Researcher: The target is a NIPSNAP domain-containing protein from a Saprospiraceae bacterium: MYIARDTFHIQFGAFKNVLPGLRAAISQNLFPAAGTKILTDFTGESYRIIIEMQFNTLAEYENMLVNGMKDPAWQAWYEGFKPHVKSSNRELLKLIEM

The starting binder is a nanobody, numbered sequentially along its chain: QVQLQESGGGLVQAGGSLRLSCAASGNSLSKWIAGWYRQAPGKEREFVAGILEEFTMYADSVKGRFTISRDNAKNTVYLQMNSLKPEDTAVYYCAAFEPRKGLEYWGQGTQVTVSS

A model of the two together, with the target as the first chain:
């Protein structure tokens, strides 16, 4: 099980612009990966939106990167989201089985 | 089961304006992603503008010049194109998506030609 974590640093004052877009993306299932979570900072560095998606295999993750980005619906949504983003980083994490 | 009909294309001088319309029939698009794509000769089709409920989306190349809007009562999506440039010359396609159902519809396209 893998977690892809995208951390988006949102432009100052742009949170009100981003939240409607995130709500819309969820309602349209634009993040179809299992266990998708959208988080914001509670403490620490402010103006973060964190999107976590779960994948069973690395192949599933690679397929999402290659084919997901070609989806016209996702592309349209992302064009409305990215202007509010100052910077972003991505981590791919492996879930430890306990 | 959804049909999309574009209108409002034509020939315009650089710096001019056009308003494109996309009338939908067969289903209400009020909750769908709707938008405009364009394809210039010898180039791949590219995203121009989109709307999902109140959330609007623009390609960088048109931001500040183009405005997308929707009239749900008329089931119609509009693209107001201002400050047109020769590089905006393309066939403009209306598109509508319902990703939850895997539905994707395209119009036939309308030609926009911007002369210098």
């Amino acid at each position: 099980m893998y977690i892809a974590r995208d951390t988006f640093h949102i432009q100052f004052g742009a949170f009100k612009n981003v939240l409607p877009g995130l709500r819309a993306a969820i309602s349209q299932n634009l993040f179809p990966a299992a266990g998708t979570k959208i988080l914001t900072d509670f403490t620490g560095e402010s103006y973060r939106i964190i999107i976590e998606m779960q994948f069973n295999t690395l192949a599933e993750y690679e397929n999402m990167l290659v084919n997901g980005m070609k989806d016209p619906a996702w592309q349209a949504w992302y064009e409305g989201f990215k202007p509010h983003v100052k910077s972003s980083n991505r981590e791919l994490l492996k879930l430890i089985e306990m | 089961q959804v049909q999309l009909q574009e209108s409002g294309g034509g020939l315009v001088q650089a710096g001019g304006s056009l308003r494109l319309s996309c009338a939908a029939s067969g289903n209400s698009l009020s909750k769908w992603i709707a938008g405009w794509y364009r394809q210039a000769p010898g180039k791949e089709r590219e995203f121009v503008a989109g709307i999902l409920e109140e959330f609007t989306m623009y390609a960088d190349s048109v931001k500040g010049r183009f405005t997308i809007s929707r009239d749900n009562a008329k089931n119609t999506v509009y693209l107001q194109m201002n400050s047109l440039k020769p590089e905006d010359t393309a066939v403009y396609y209306c598109a509508a998506f319902e990703p939850r159902k895997g539905l994707e519809y395209w119009g036939q396209g309308t030609q926009v030609t911007v002369s210098s």

Where does it sit?

Modeller: Across two helical stretches of the target, one bearing G21, A24 and Q28, the other running from P72 to G80. The binder's three CDR loops meet this largely nonpolar surface, helped by framework residues Y37 and F47. All structures and binding outcomes here are computed, and none has been tested experimentally.

Researcher: Each variant is compared with the parent, the best design so far. What does L52A do in the binder's CDR2?

Modeller: Predicted affinity is about the same, so the parent stays. Leucine rests against the target's A24 and Q28, whereas alanine only grazes A24. The binder's I33 meanwhile trades target A73 for Q28, which may offset the loss.

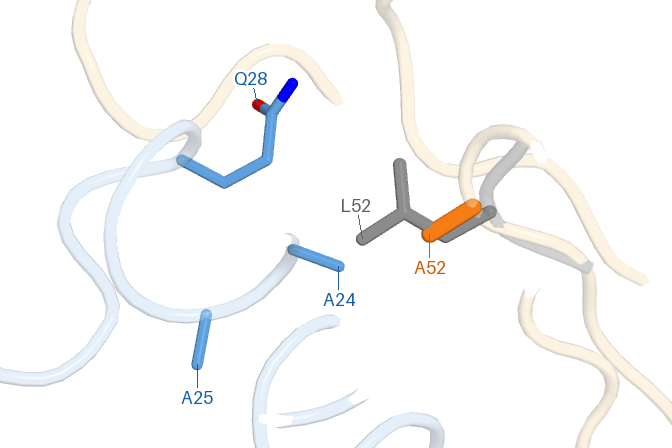
L52A near target A24, A25 and Q28, with the old side chain gray, the new one orange and target residues blue. In every panel, a dashed line is a polar contact in that particular model; only those that persist from model to model count as bonds in the text.

Researcher: And K31R+R100L, in CDR1 and CDR3?

Modeller: The pair scores below the parent. The binder's K31 hydrogen-bonds to target Q28 through backbone, and R100 leans on that same glutamine. The variant cannot be placed reliably, so its contacts are unknown and neither substitution can be singled out.

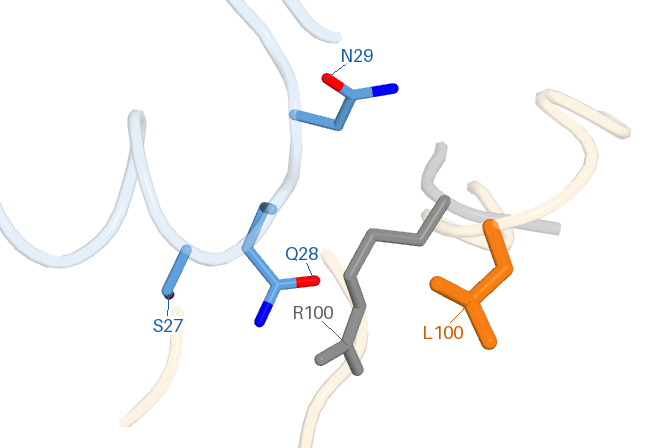
R100L beside target S27, Q28 and N29.

Researcher: What about F97W in CDR3?

Modeller: Computed binding goes down. The parent's phenylalanine lies against the target's P72 and A73, a natural pairing of an aromatic face with small nonpolar residues. Tryptophan leaves the binding mode uncertain, perhaps because its larger ring system fits poorly.

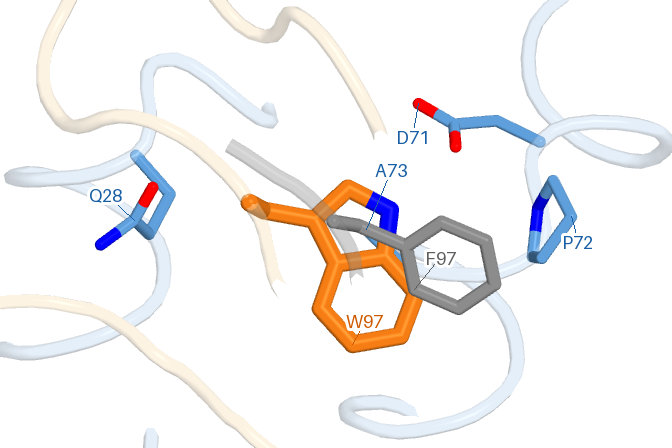
F97W with target Q28, D71, P72 and A73.

Researcher: F97Y, then?

Modeller: It is predicted to bind more weakly, with no dependable placement. Tyrosine adds only a hydroxyl to the ring that meets target P72 and A73, and that group may lack room or a hydrogen-bond partner.

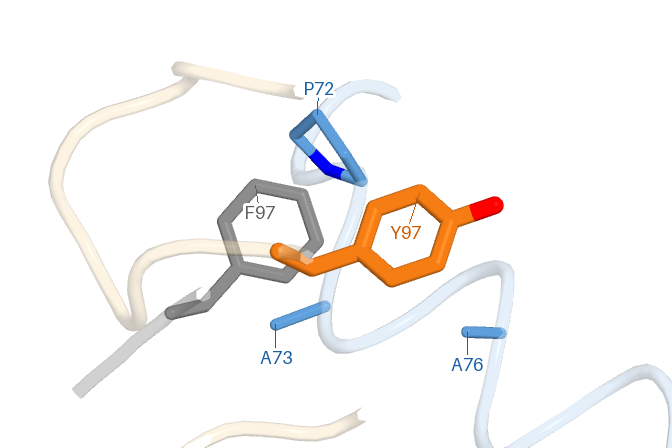
F97Y next to target P72, A73 and A76.

Researcher: How does F97H compare?

Modeller: Predicted affinity is lower, and the complex is again uncertain. Histidine is smaller and more polar than phenylalanine, so excess bulk cannot explain all these results. The target's P72 and A73 seem to prefer a wholly nonpolar ring.

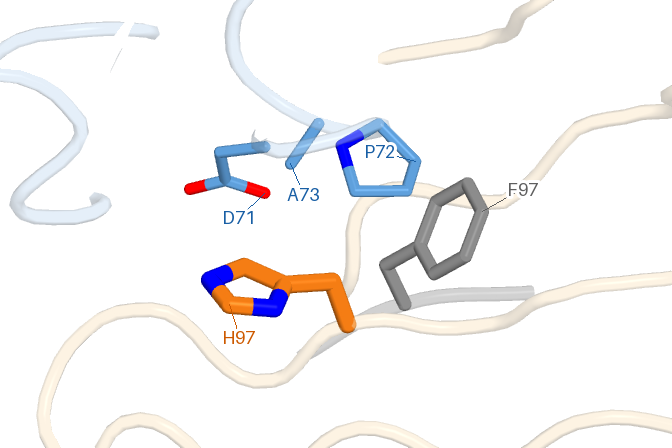
F97H near target D71, P72 and A73.

Researcher: What happens with M57L in CDR2?

Modeller: It scores below the parent. Methionine stretches over the target's A76, W77 and G80. Branched leucine may follow that helix surface less easily, though no trustworthy arrangement emerges to confirm this.

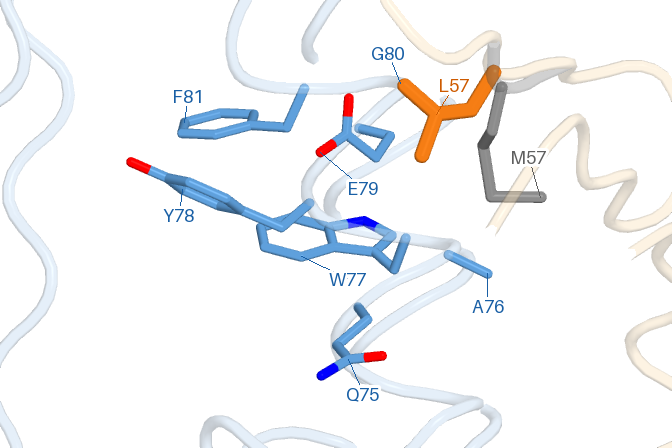
M57L, with the variant laid onto the parent's pose, by target A76, W77 and G80.

Researcher: And P99G in CDR3?

Modeller: Computed binding goes up, and this becomes the parent. Proline nestles against target Q28 and L30. Glycine gives up that packing but forms a backbone hydrogen bond with Q28, and the binder's I33 now reaches Q28 too. Glycine has the backbone NH that proline lacks and far more freedom, either of which could allow the bond.

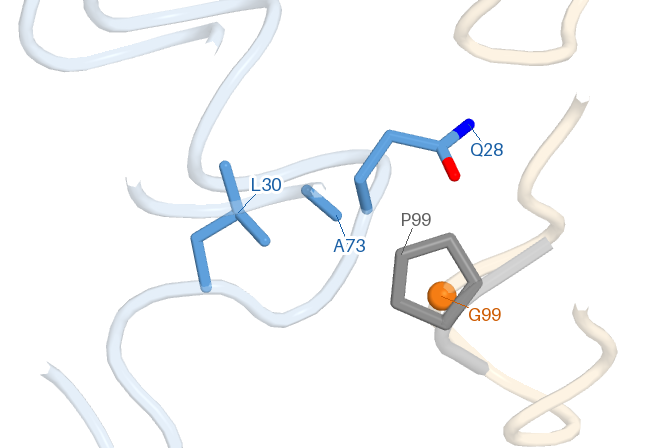
P99G with target Q28, L30 and A73.

Researcher: What does E98A do next door?

Modeller: Predicted affinity is lower than for the P99G parent. Glutamate and alanine both just brush target Q28, so the contacts don't explain the drop.

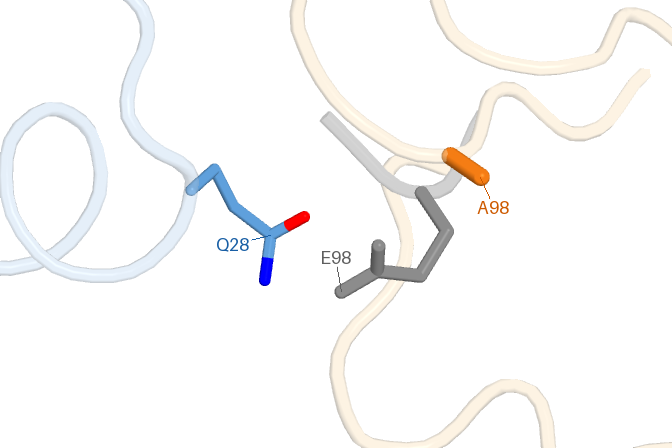
E98A near target Q28.

Researcher: How does F97Y behave with G99 in place?

Modeller: It scores far below the parent. Where phenylalanine sits on target P72 and A73, tyrosine yields no reliable complex. Any flexibility the glycine adds does not appear to accommodate the hydroxyl.

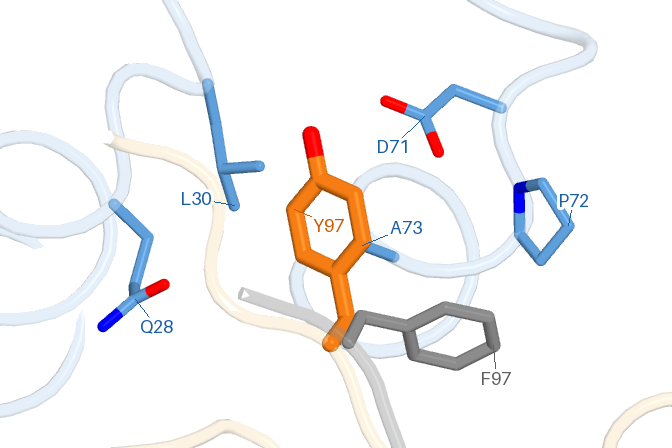
F97Y among target Q28, L30, D71, P72 and A73.

Researcher: What about I33K in CDR1?

Modeller: That variant is predicted to bind much more weakly. Isoleucine touches target Q28 and A73, between the two helical stretches. With lysine the binder's position is unresolved, plausibly because burying a charge there costs hydration with little in return.

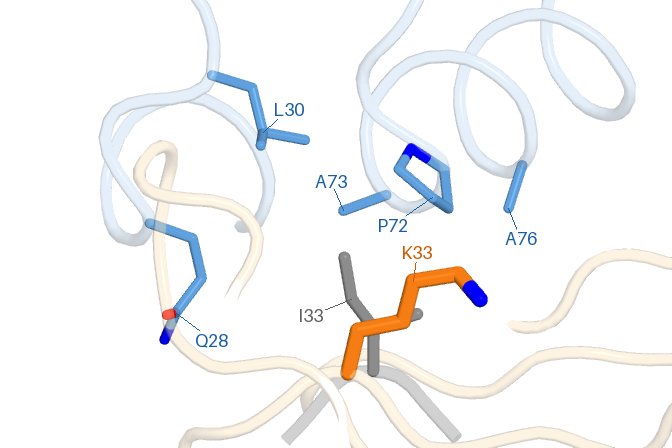
I33K with target Q28, L30, P72, A73 and A76.

Researcher: And L52V, back in CDR2?

Modeller: Predicted affinity is higher, so V52 joins G99 in the parent. Valine keeps leucine's contact with target A24 and lets go of Q28. The binder's I33 gains target L30, and its F55 gains P20. A shorter side chain may let these neighbours settle in while still covering A24, which alanine hardly reached in the earlier background.

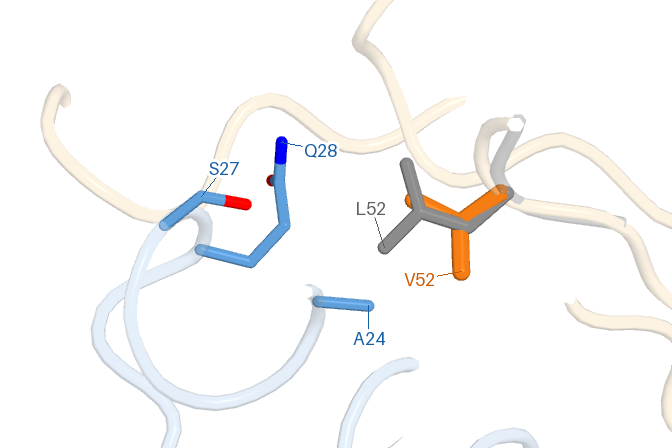
L52V beside target A24, S27 and Q28.

Researcher: What does F97Y give on this parent?

Modeller: Computed binding goes down sharply. No credible arrangement replaces phenylalanine's fit on target P72 and A73, so the adjustment around V52 seems to leave tyrosine no better off.

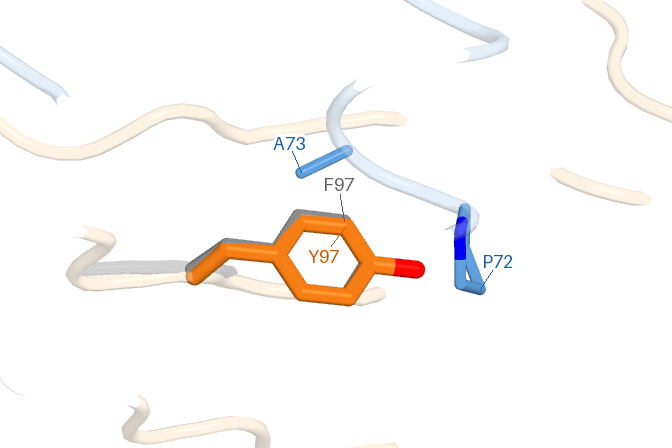
F97Y against target P72 and A73.

Researcher: What about K31T+F55G, in CDR1 and CDR2?

Modeller: Together they score far below the parent, and the docking is uncertain. The binder's K31 has the backbone bond to target Q28, while F55 covers P20, G21, W77 and G80. Removing that ring is the likelier cause, since threonine could in principle keep a backbone bond, but neither substitution is tested alone.

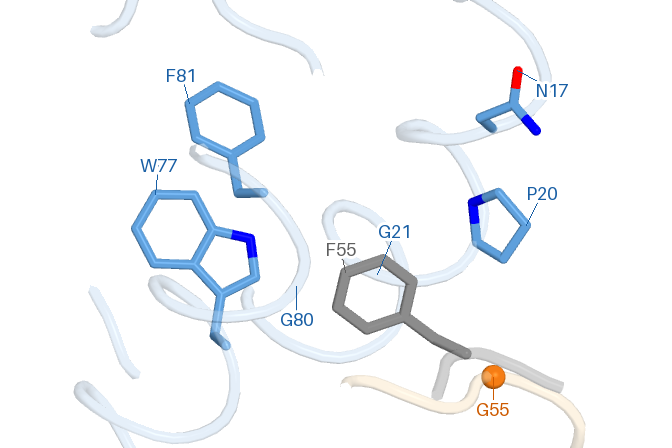
F55G with target N17, P20, G21, W77, G80 and F81.

Researcher: How does I33L fare?

Modeller: It is predicted to bind more tightly and is carried forward. Isoleucine here contacts target Q28 and L30, whereas leucine contacts Q28 and A73. The binder's F55 also picks up A24, and its E104 no longer lies close to the like-charged target D71. Leucine keeps the nonpolar character that lysine lost, and its different branching may seat the binder better.

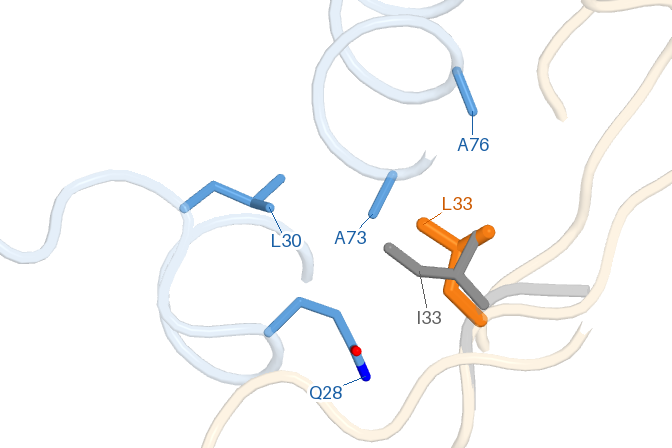
I33L among target Q28, L30, A73 and A76.

Researcher: And F97L?

Modeller: Predicted affinity is lower. Leucine still meets target P72 and A73, but the binder's F55 loses target W77. Being nonpolar is apparently not enough, and phenylalanine's flat ring may help set how the whole binder lies.

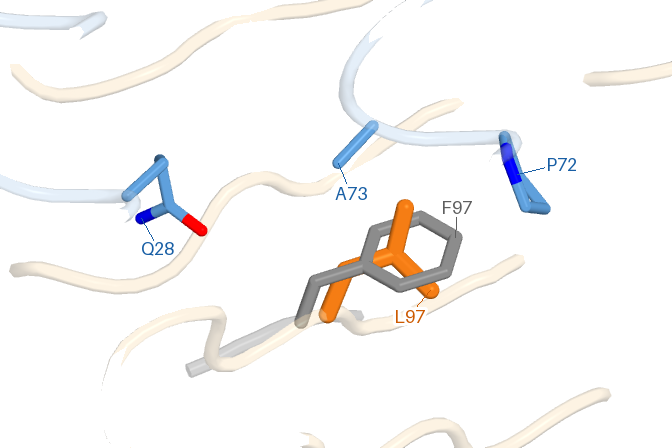
F97L with target Q28, P72 and A73.

Researcher: What does F97Y do alongside L33?

Modeller: It scores far below the parent. This time tyrosine does settle on target P72 and A73, but the binder's F55 loses W77 and its D60 loses a salt bridge with target K82. That suggests fitting the hydroxyl disturbs distant parts of the interface.

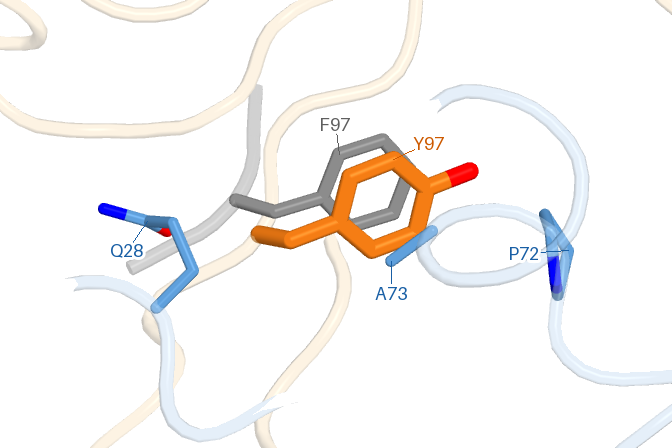
F97Y near target Q28, P72 and A73.

Researcher: What about F55W+E104Y, in CDR2 and CDR3?

Modeller: Computed binding goes up, and both substitutions are kept. Tryptophan retains phenylalanine's contacts with target P20, G21, A24, W77 and G80 and extends to F81. The target's glycines have no side chains, which probably leaves room for a broad ring. Glutamate at binder position 104 only skims target P72, whereas tyrosine lies over D71, P72 and A73 and hydrogen-bonds to D71, replacing an acid near an acid with a donor. In exchange, the binder's E54 loses P20 and its M57 loses W77. The gain cannot be assigned to either substitution alone.

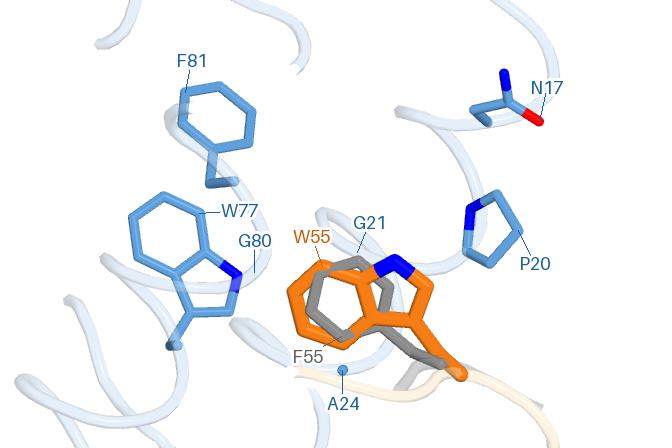
F55W with target N17, P20, G21, A24, W77, G80 and F81.

Researcher: Which design comes out best overall?

Modeller: The one carrying I33L+L52V+F55W+P99G+E104Y. It scores far above the start, and its interface is predicted with confidence.

Its sequence is: QVQLQESGGGLVQAGGSLRLSCAASGNSLSKWLAGWYRQAPGKEREFVAGIVEEWTMYADSVKGRFTISRDNAKNTVYLQMNSLKPEDTAVYYCAAFEGRKGLYYWGQGTQVTVSS

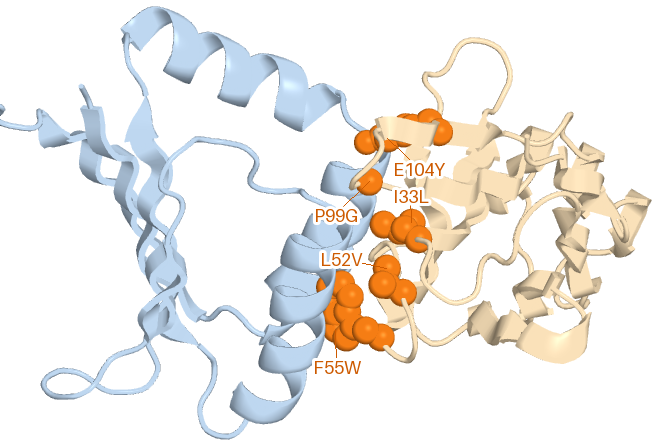
The final complex, with the target pale blue, the binder pale orange and side chains that differ from the start as orange spheres.

Researcher: So what does this target want from a binder?

Modeller: The predictions favor well-fitted nonpolar side chains across both helical stretches, with a few polar anchors. On the binder, that means a large aromatic at 55 over the target's G21, W77 and G80, a compact valine at 52 on A24, leucine at 33 between Q28 and A73, and methionine at 57 along A76 and G80. Position 97 wants phenylalanine on P72 and A73. Tyrosine at 104 suits target D71, though its evidence is shared with W55.

Target Q28 takes backbone hydrogen bonds from the binder's K31 and G99. The framework contributes as well, with Y37 and W106 on target P72, F47 on A76 and E79, and D60 paired with K82 despite lying near the acidic E79.

The predictions argue against lysine at 33, leucine at 57, alanine at 98, proline at 99, and both paired changes involving K31, one of which strips the ring from 55. Most consistently, they disfavor replacing F97, whether with tryptophan, histidine, leucine or tyrosine.